# Side-chain swaps in a nanobody against a leucine-rich repeat protein

The target is a leucine-rich repeat protein from Flavobacterium psychrophilum.

Target sequence: MKKLLFLILIPFLGIAQDFTANRINYTITSSTAPFTVKVARNANFTGAAEIPETVAYNSENYAVTAIGESAFEHCNNLTSVTIPNSVTTIGDYFFSDCTG

Starting nanobody, numbered sequentially along the chain: EVQLVESGGGVVQPGGSLRLSCAASGFTSSNDDMYWYRQAAGIERELIAAIGSNGALVYVDSVKGRFTISRDNSENTMYLQMNSLRAEDTGLYYCARLRFEYDENGRLKPVYESWGQGTLVTVSS

Co-folded model of the target and the binder:
């Protein structure tokens, strides 16, 4: 198999699991116990973002443990964010292009 | 030259209050996202509150309802009003001016990153 290394790289590079629940986007960070997610990028979010400690997806409960970089983009209409105690990792910033 | 100077720290009993100030110079702080971090002994700095350039307010659950972030644009100063203080609130409190943007290669680069020297808050009986 002259291209085996290339085939192995393609499948592993393409694995990403994102979903939306209650207007907030998440990326799965652990798909085995303990199940975890991070808050992914959310564009044009309006009002209050109340981030829950857990979120359900495909009949599993995921702990929200991190806030990703640029979690709120184009956030002119964002009024507040509440970060749950389950979050142990917050990027150095999470606002981007929030100038109105 | 950009400078951030924290003040207002001190020793206070549990249940007490303090108001921290972050005086900014060398830029107009109302145009920027501004942050409060704290660092307890032996752990990394943690975000506790932020105020966005658009006025959006950010709090972690452990301080929500007890701490209020605000700013006075005429004084170029950000504040953290801390009420109902607890022993676990003890630490060195930093204000910060942070902005990161993506470059053409999709890499996150700092546009600006400035930190104050910190002001110490001790909550003890």

All structures and outcomes described here are predicted by computation, not measured in a laboratory.

## V58W

The CDR2 swap V58W ranks far worse than the starting design, which remains the running best. The binder's Val58 nestles among the target's hydrophobic Val81, Ile83, Phe94 and Phe95. With tryptophan there, no reliable binding arrangement is predicted, probably because a site that suits a small branched side chain cannot hold an indole ring.

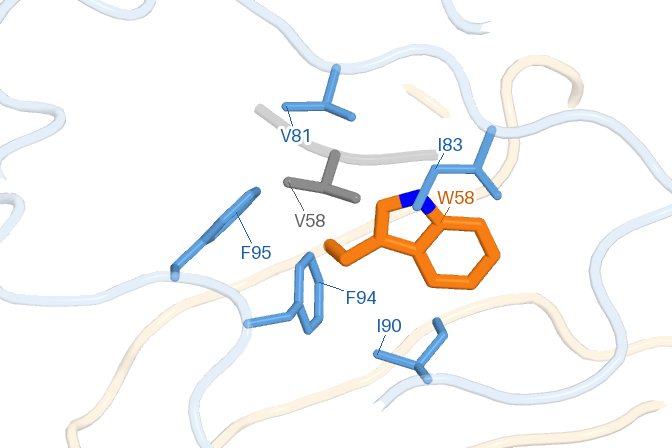
V58W beside target Val81, Ile83, Ile90, Phe94 and Phe95, with the old side chain gray, the new one orange and target residues blue. Here and below, any dashes link polar atoms that lie close in one sampled model; the text goes by what most predictions agree on, which may be fewer bonds.

## Y59R

Y59R, also in CDR2, scores below the running best. Both tyrosine and arginine form main-chain hydrogen bonds with target Val81 and Ile83. The binder's Lys64, however, loses its hydrogen bond and packing with target Thr82, suggesting that the tyrosine ring helps position this nearby residue.

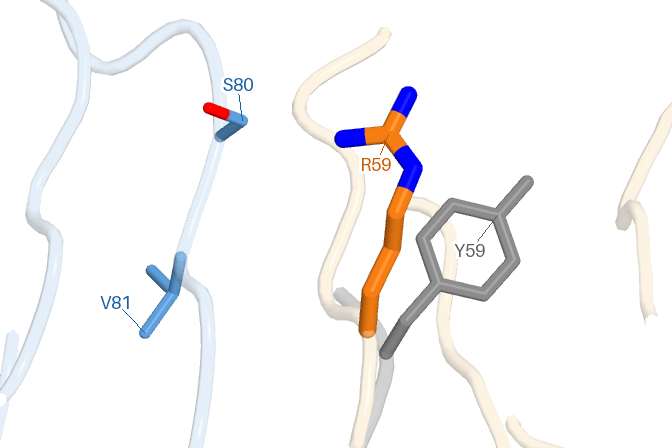
Y59R with target Ser80 and Val81.

## D33P and M34Q

The mutant combining D33P and M34Q in CDR1 ranks better and becomes the running best. The binder's Asp33 rests against target Phe95, whereas Pro33 only grazes it; neither residue at position 34 keeps contact with the target. In CDR2, Ser53 and Asn54 gain hydrogen bonds to the backbone of target Cys98, and Asn54 also packs against that residue. Removing a charge beside an aromatic ring may help, but neither swap can be credited alone.

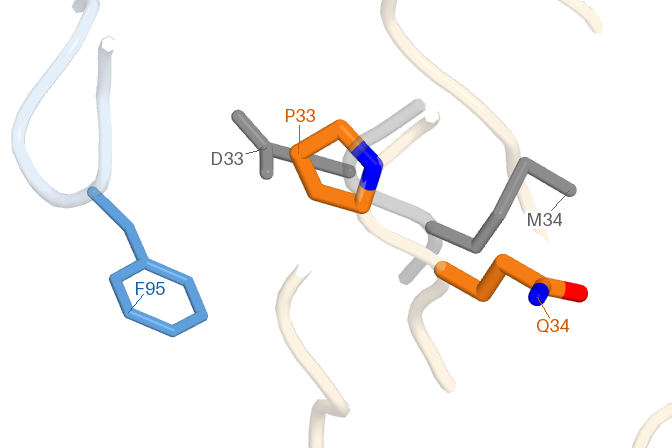
D33P and M34Q with target Phe95.

## G52L

G52L ranks about level with the running best and is not kept. The binder's Gly52, in CDR2, only brushes target Phe95, while leucine packs against both Phe95 and Cys98. Binder Leu108 gains contact with target Ser96, but binder Ala56 loses Phe95, so the gains and the loss may cancel.

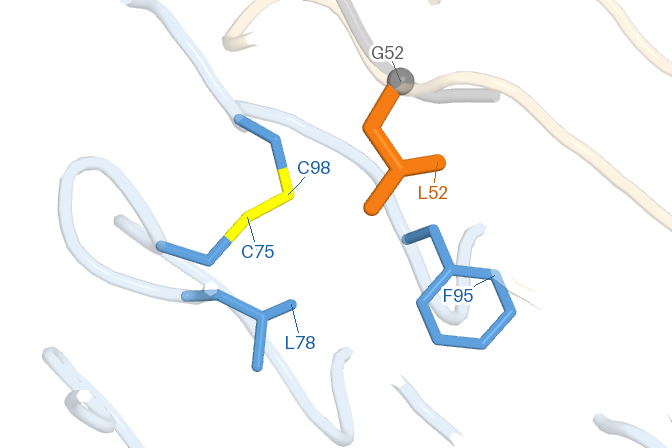
G52L with target Cys75, Leu78, Phe95 and Cys98.

## S53K and L57F

Together, the CDR2 swaps S53K and L57F rank worse. Lys53 trades serine's hydrogen bond to the target's Cys98 backbone for a salt bridge with Asp97. Phe57 keeps the main-chain bonds to target Thr79 and Val81 and adds packing on Ser80, while binder Lys64 gains a salt bridge with target Glu50. Binder Asn54, though, loses its hold on target Leu78 and Cys98. That loss may outweigh the new contacts, although the two swaps' effects cannot be separated.

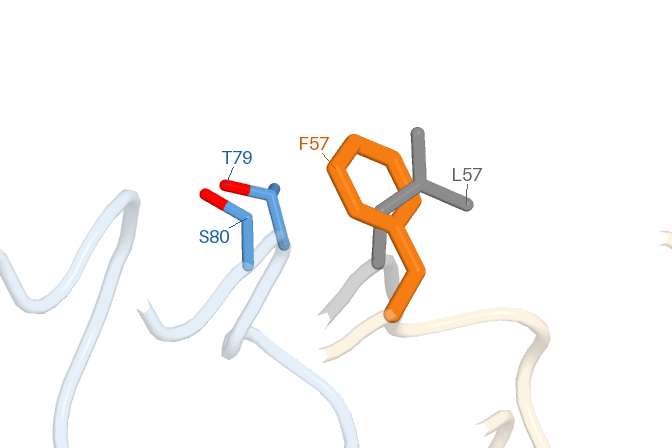
L57F with target Thr79 and Ser80.

## I51S

With I51S in CDR2, the design scores far below the running best. Isoleucine and serine alike make only marginal contact with target Phe95, and binder Lys64 gains a salt bridge to target Glu50, so the contacts do not explain the drop. Ile51 may instead support the loop from the nanobody's hydrophobic interior, a job poorly suited to a small polar residue.

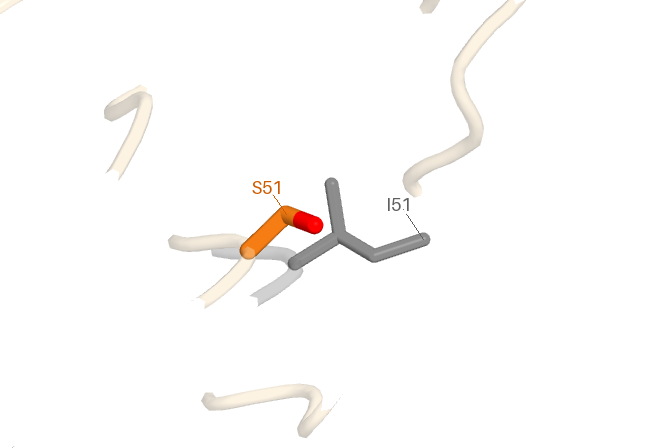
I51S, with no target residue near enough to draw.

## S53G

S53G ranks better and is carried forward alongside D33P and M34Q. Serine's hydrogen bond to the backbone of target Cys98 gives way to a light touch, while the binder's Pro33 and Tyr35 now pack against target Phe95. Glycine permits backbone angles that other residues disfavor, which may let CDR2 relax and the neighboring CDR1 settle onto the ring.

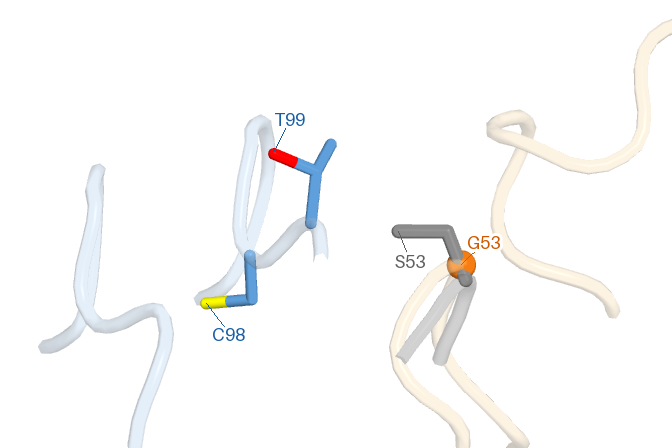
S53G with target Cys98 and Thr99.

## Y35A and P110R

Pairing Y35A in CDR1 with P110R in CDR3 gives a mutant that ranks far worse. Alanine loses the tyrosine's packing on target Phe95, and position 110 has no stable target contact before or after. The binder shifts: its Asn54 bonds to the backbone of target Cys75, its Val111 meets target Tyr93, and its Phe100 leaves target Asp92. Lost aromatic packing is a plausible cause, but removing a loop-stiffening proline could also contribute.

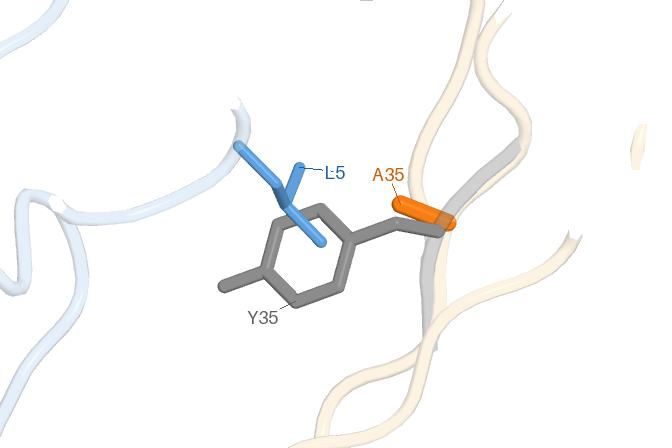
Y35A with target Leu5, the old binder superimposed on the new pose.

## I51W and R107Y

The mutant carrying I51W and R107Y scores far below the running best. Trp51 loses isoleucine's faint contact with target Phe95, and CDR3 position 107 has no lasting contact in either form. Binder Tyr35 leaves Phe95 as binder Ala56 reaches it, and binder Asn54 exchanges packing on target Thr99 for a bond to the Cys75 backbone. Tryptophan may distort the support beneath CDR2, though its effect is not isolated here.

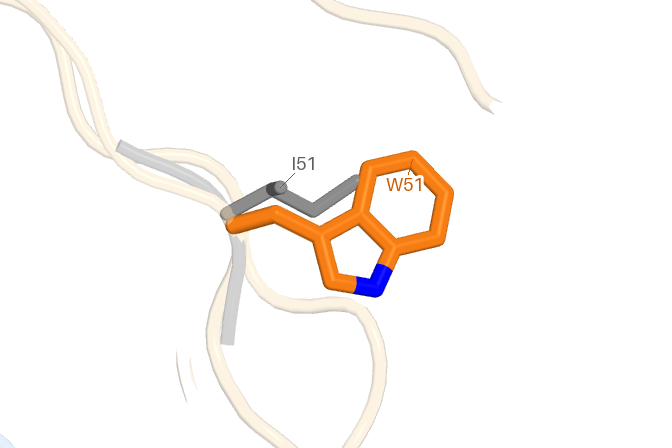
I51W, with no target residue within drawing range.

## I51P

I51P ranks far worse than the running best. Although the original isoleucine scarcely reaches target Phe95, the proline mutant yields no dependable model of the complex. Proline lacks a backbone amide hydrogen and fits poorly into strands, consistent with a structural role for binder Ile51.

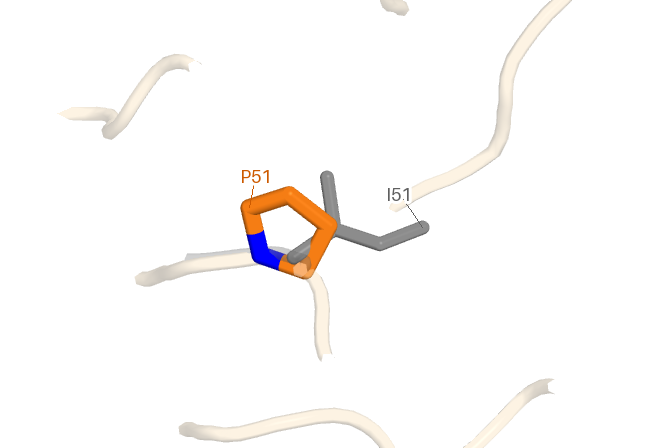
I51P superimposed on the earlier design's pose, with no target residue near enough to draw.

## A56L

The CDR2 swap A56L scores far below the running best. Alanine lies against target Leu78 and Thr79, and leucine extends this to Ser80 and Phe95. Binder Lys64 also pairs with target Glu50, and binder Pro110 meets target Tyr93. Yet binder Asn54 loses its hydrogen bonds to target Leu78 and Cys98, and binder Phe100 leaves target Asp92. The larger side chain seems to gain packing by propping the loop away from its backbone partners.

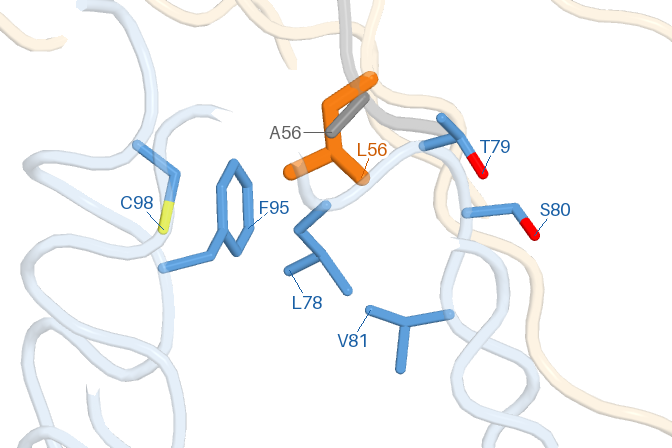
A56L with target Leu78, Thr79, Ser80, Val81, Phe95 and Cys98.

## F100P

F100P, in CDR3, leaves the ranking essentially unchanged, and the running best keeps phenylalanine. That ring lies against target Asp92, Tyr93 and Ser96, whereas proline makes no persistent contact. Binder Leu98 picks up packing on Tyr93, which may compensate; alternatively, the ring's contacts may contribute little.

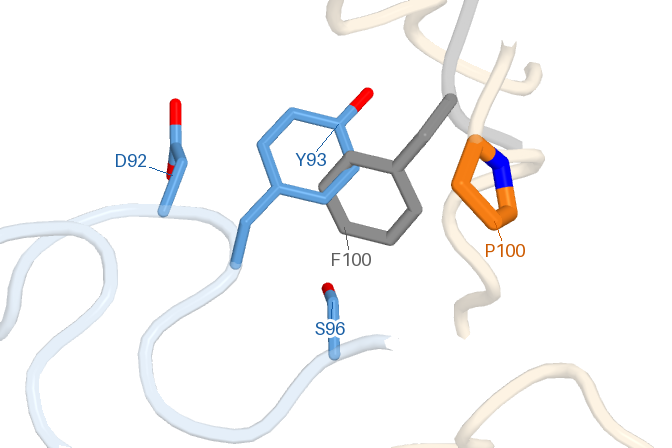
F100P with target Asp92, Tyr93 and Ser96.

## R99H

R99H scores above the running best and takes its place. Neither arginine nor histidine at this CDR3 position holds a contact with the target, so the effect appears indirect. Binder Tyr102 gains a hydrogen bond and packing with target Asp97, and binder Leu108 reaches target Glu73, while binder Phe100 releases target Asp92. The shorter, mostly neutral histidine may let the loop present these residues more favorably.

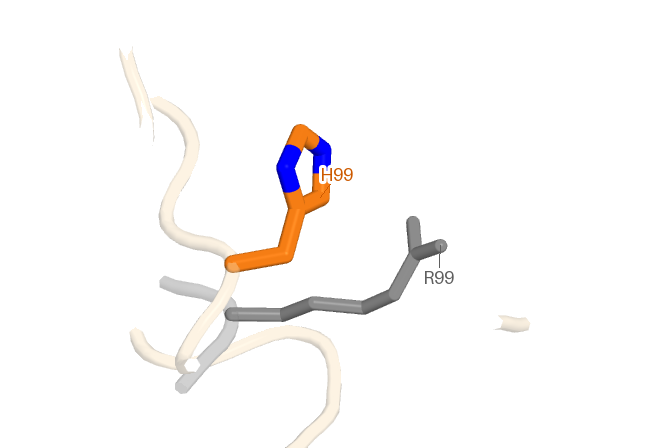
R99H, with no target residue close enough to show.

## K109L

The design ranks worse with K109L in CDR3. Lysine skims target Tyr93, and leucine makes no regular contact. The links from binder Tyr102 to target Asp97 and from binder Leu108 to target Glu73 disappear. These are the contacts that arrive with R99H, supporting the inference that the loop's shape matters.

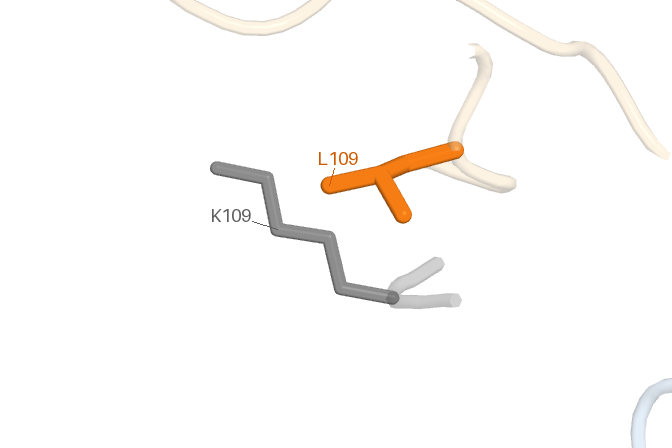
K109L, the old binder superimposed on the new pose, with no target residue near enough to draw.

## G52L alongside S53G and R99H

Made in the current running best, G52L ranks worse. Leucine turns glycine's slight contacts with target Phe95 and Cys98 into packing, and binder Asn54 bonds to the backbone of target Cys75. However, the binder's Pro33, Tyr35 and Ala50 all lose Phe95. In both backgrounds leucine appears to compete for this ring, an even trade in the earlier design but a costly one here.

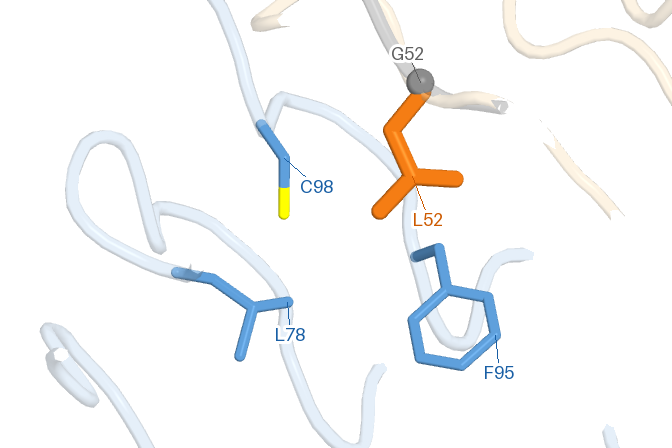
G52L with target Leu78, Phe95 and Cys98.

## I51W and A56L

Combined, I51W and A56L score far below the running best. Trp51 gives up the faint touch on target Phe95, while Leu56 adds target Ser80 and Phe95 to alanine's contacts. As with A56L alone, binder Lys64 pairs with target Glu50 and binder Asn54 loses its bonds to target Leu78 and Cys98; here its Cys98 packing also goes. Leucine could account for the drop, leaving tryptophan's share uncertain.

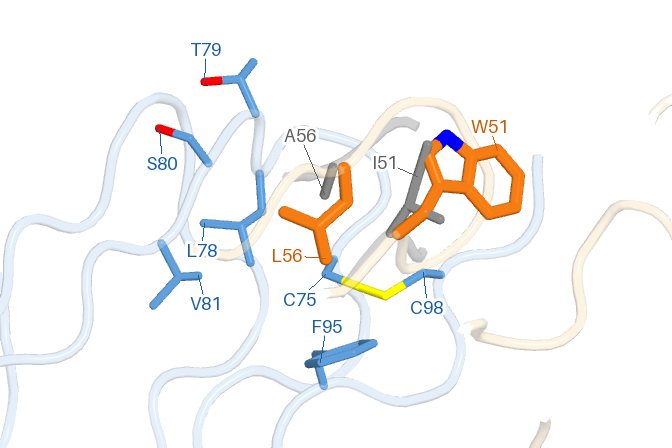
A56L and I51W with target Cys75, Leu78, Thr79, Ser80, Val81, Phe95 and Cys98.

## Q34E

Q34E, in CDR1, ranks worse and is not kept. Neither side chain steadily engages the target, but CDR3 contacts change: binder Tyr102 loses packing on target Asp97, and binder Leu108 moves from target Glu73 and Tyr93 to Asp97. Position 34 usually faces into a nanobody's core, where a negative charge could unsettle the neighboring loops.

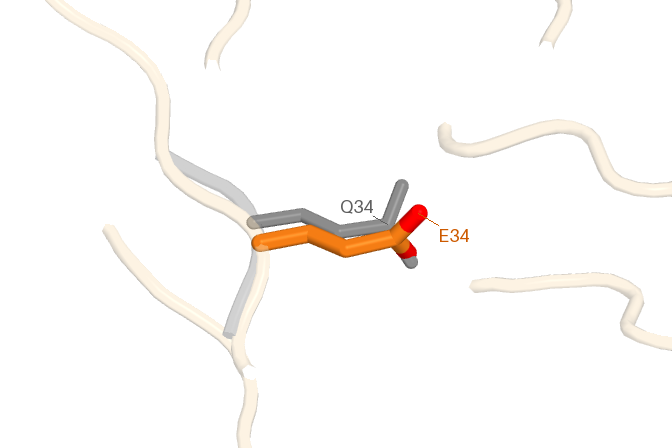
Q34E, with no target residue within drawing range.

## The resulting design and the target's preferences

The best design overall carries D33P, M34Q, S53G and R99H. It ranks far better than the start, and its interface is predicted with confidence.

Final sequence: EVQLVESGGGVVQPGGSLRLSCAASGFTSSNDPQYWYRQAAGIERELIAAIGGNGALVYVDSVKGRFTISRDNSENTMYLQMNSLRAEDTGLYYCARLHFEYDENGRLKPVYESWGQGTLVTVSS

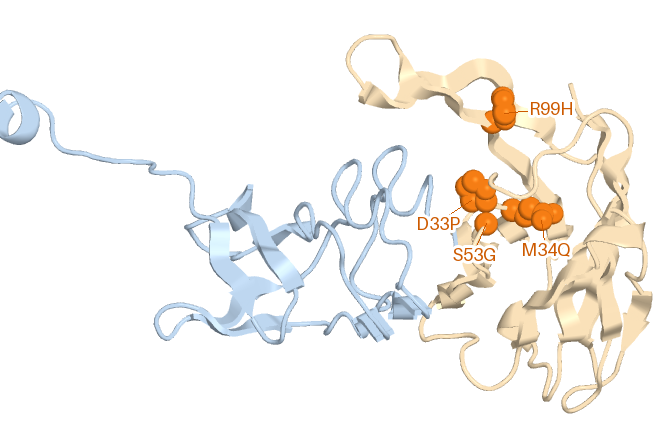
The whole final complex, with the target pale blue, the binder pale orange and side chains that differ from the start as orange spheres.

The predictions favor a binder that pairs its backbone with the target's strand: binder Leu57, Tyr59 and Asp61 form hydrogen bonds along target Thr79, Val81 and Ile83. Side chains still matter here, since tyrosine is preferred to arginine at 59. Beside the strand, the target's hydrophobic patch suits a compact valine at binder position 58, with binder Leu47 against target Ile90 and Phe94, and the binder's Pro33, aromatic Tyr35 and Ala50 around target Phe95.

In CDR2, the models favor small residues, Gly52, Gly53 and Ala56, around a polar Asn54 that bonds to the target backbone at Asn76, Leu78 and Cys98. In CDR3, they favor His99 and Lys109, apparently because these help place binder Tyr102 on target Asp97 and binder Leu108 on target Glu73. Binder Phe100 appears more dispensable.

The predictions argue against bulk at binder positions 52, 56 and 58, a negative charge at 34, and replacing Ile51, where every mutant tried ranks far worse despite the residue's minimal contact. Extra packing or a new salt bridge is not expected to improve binding when it costs Asn54 its backbone partners or displaces the residues gathered around target Phe95.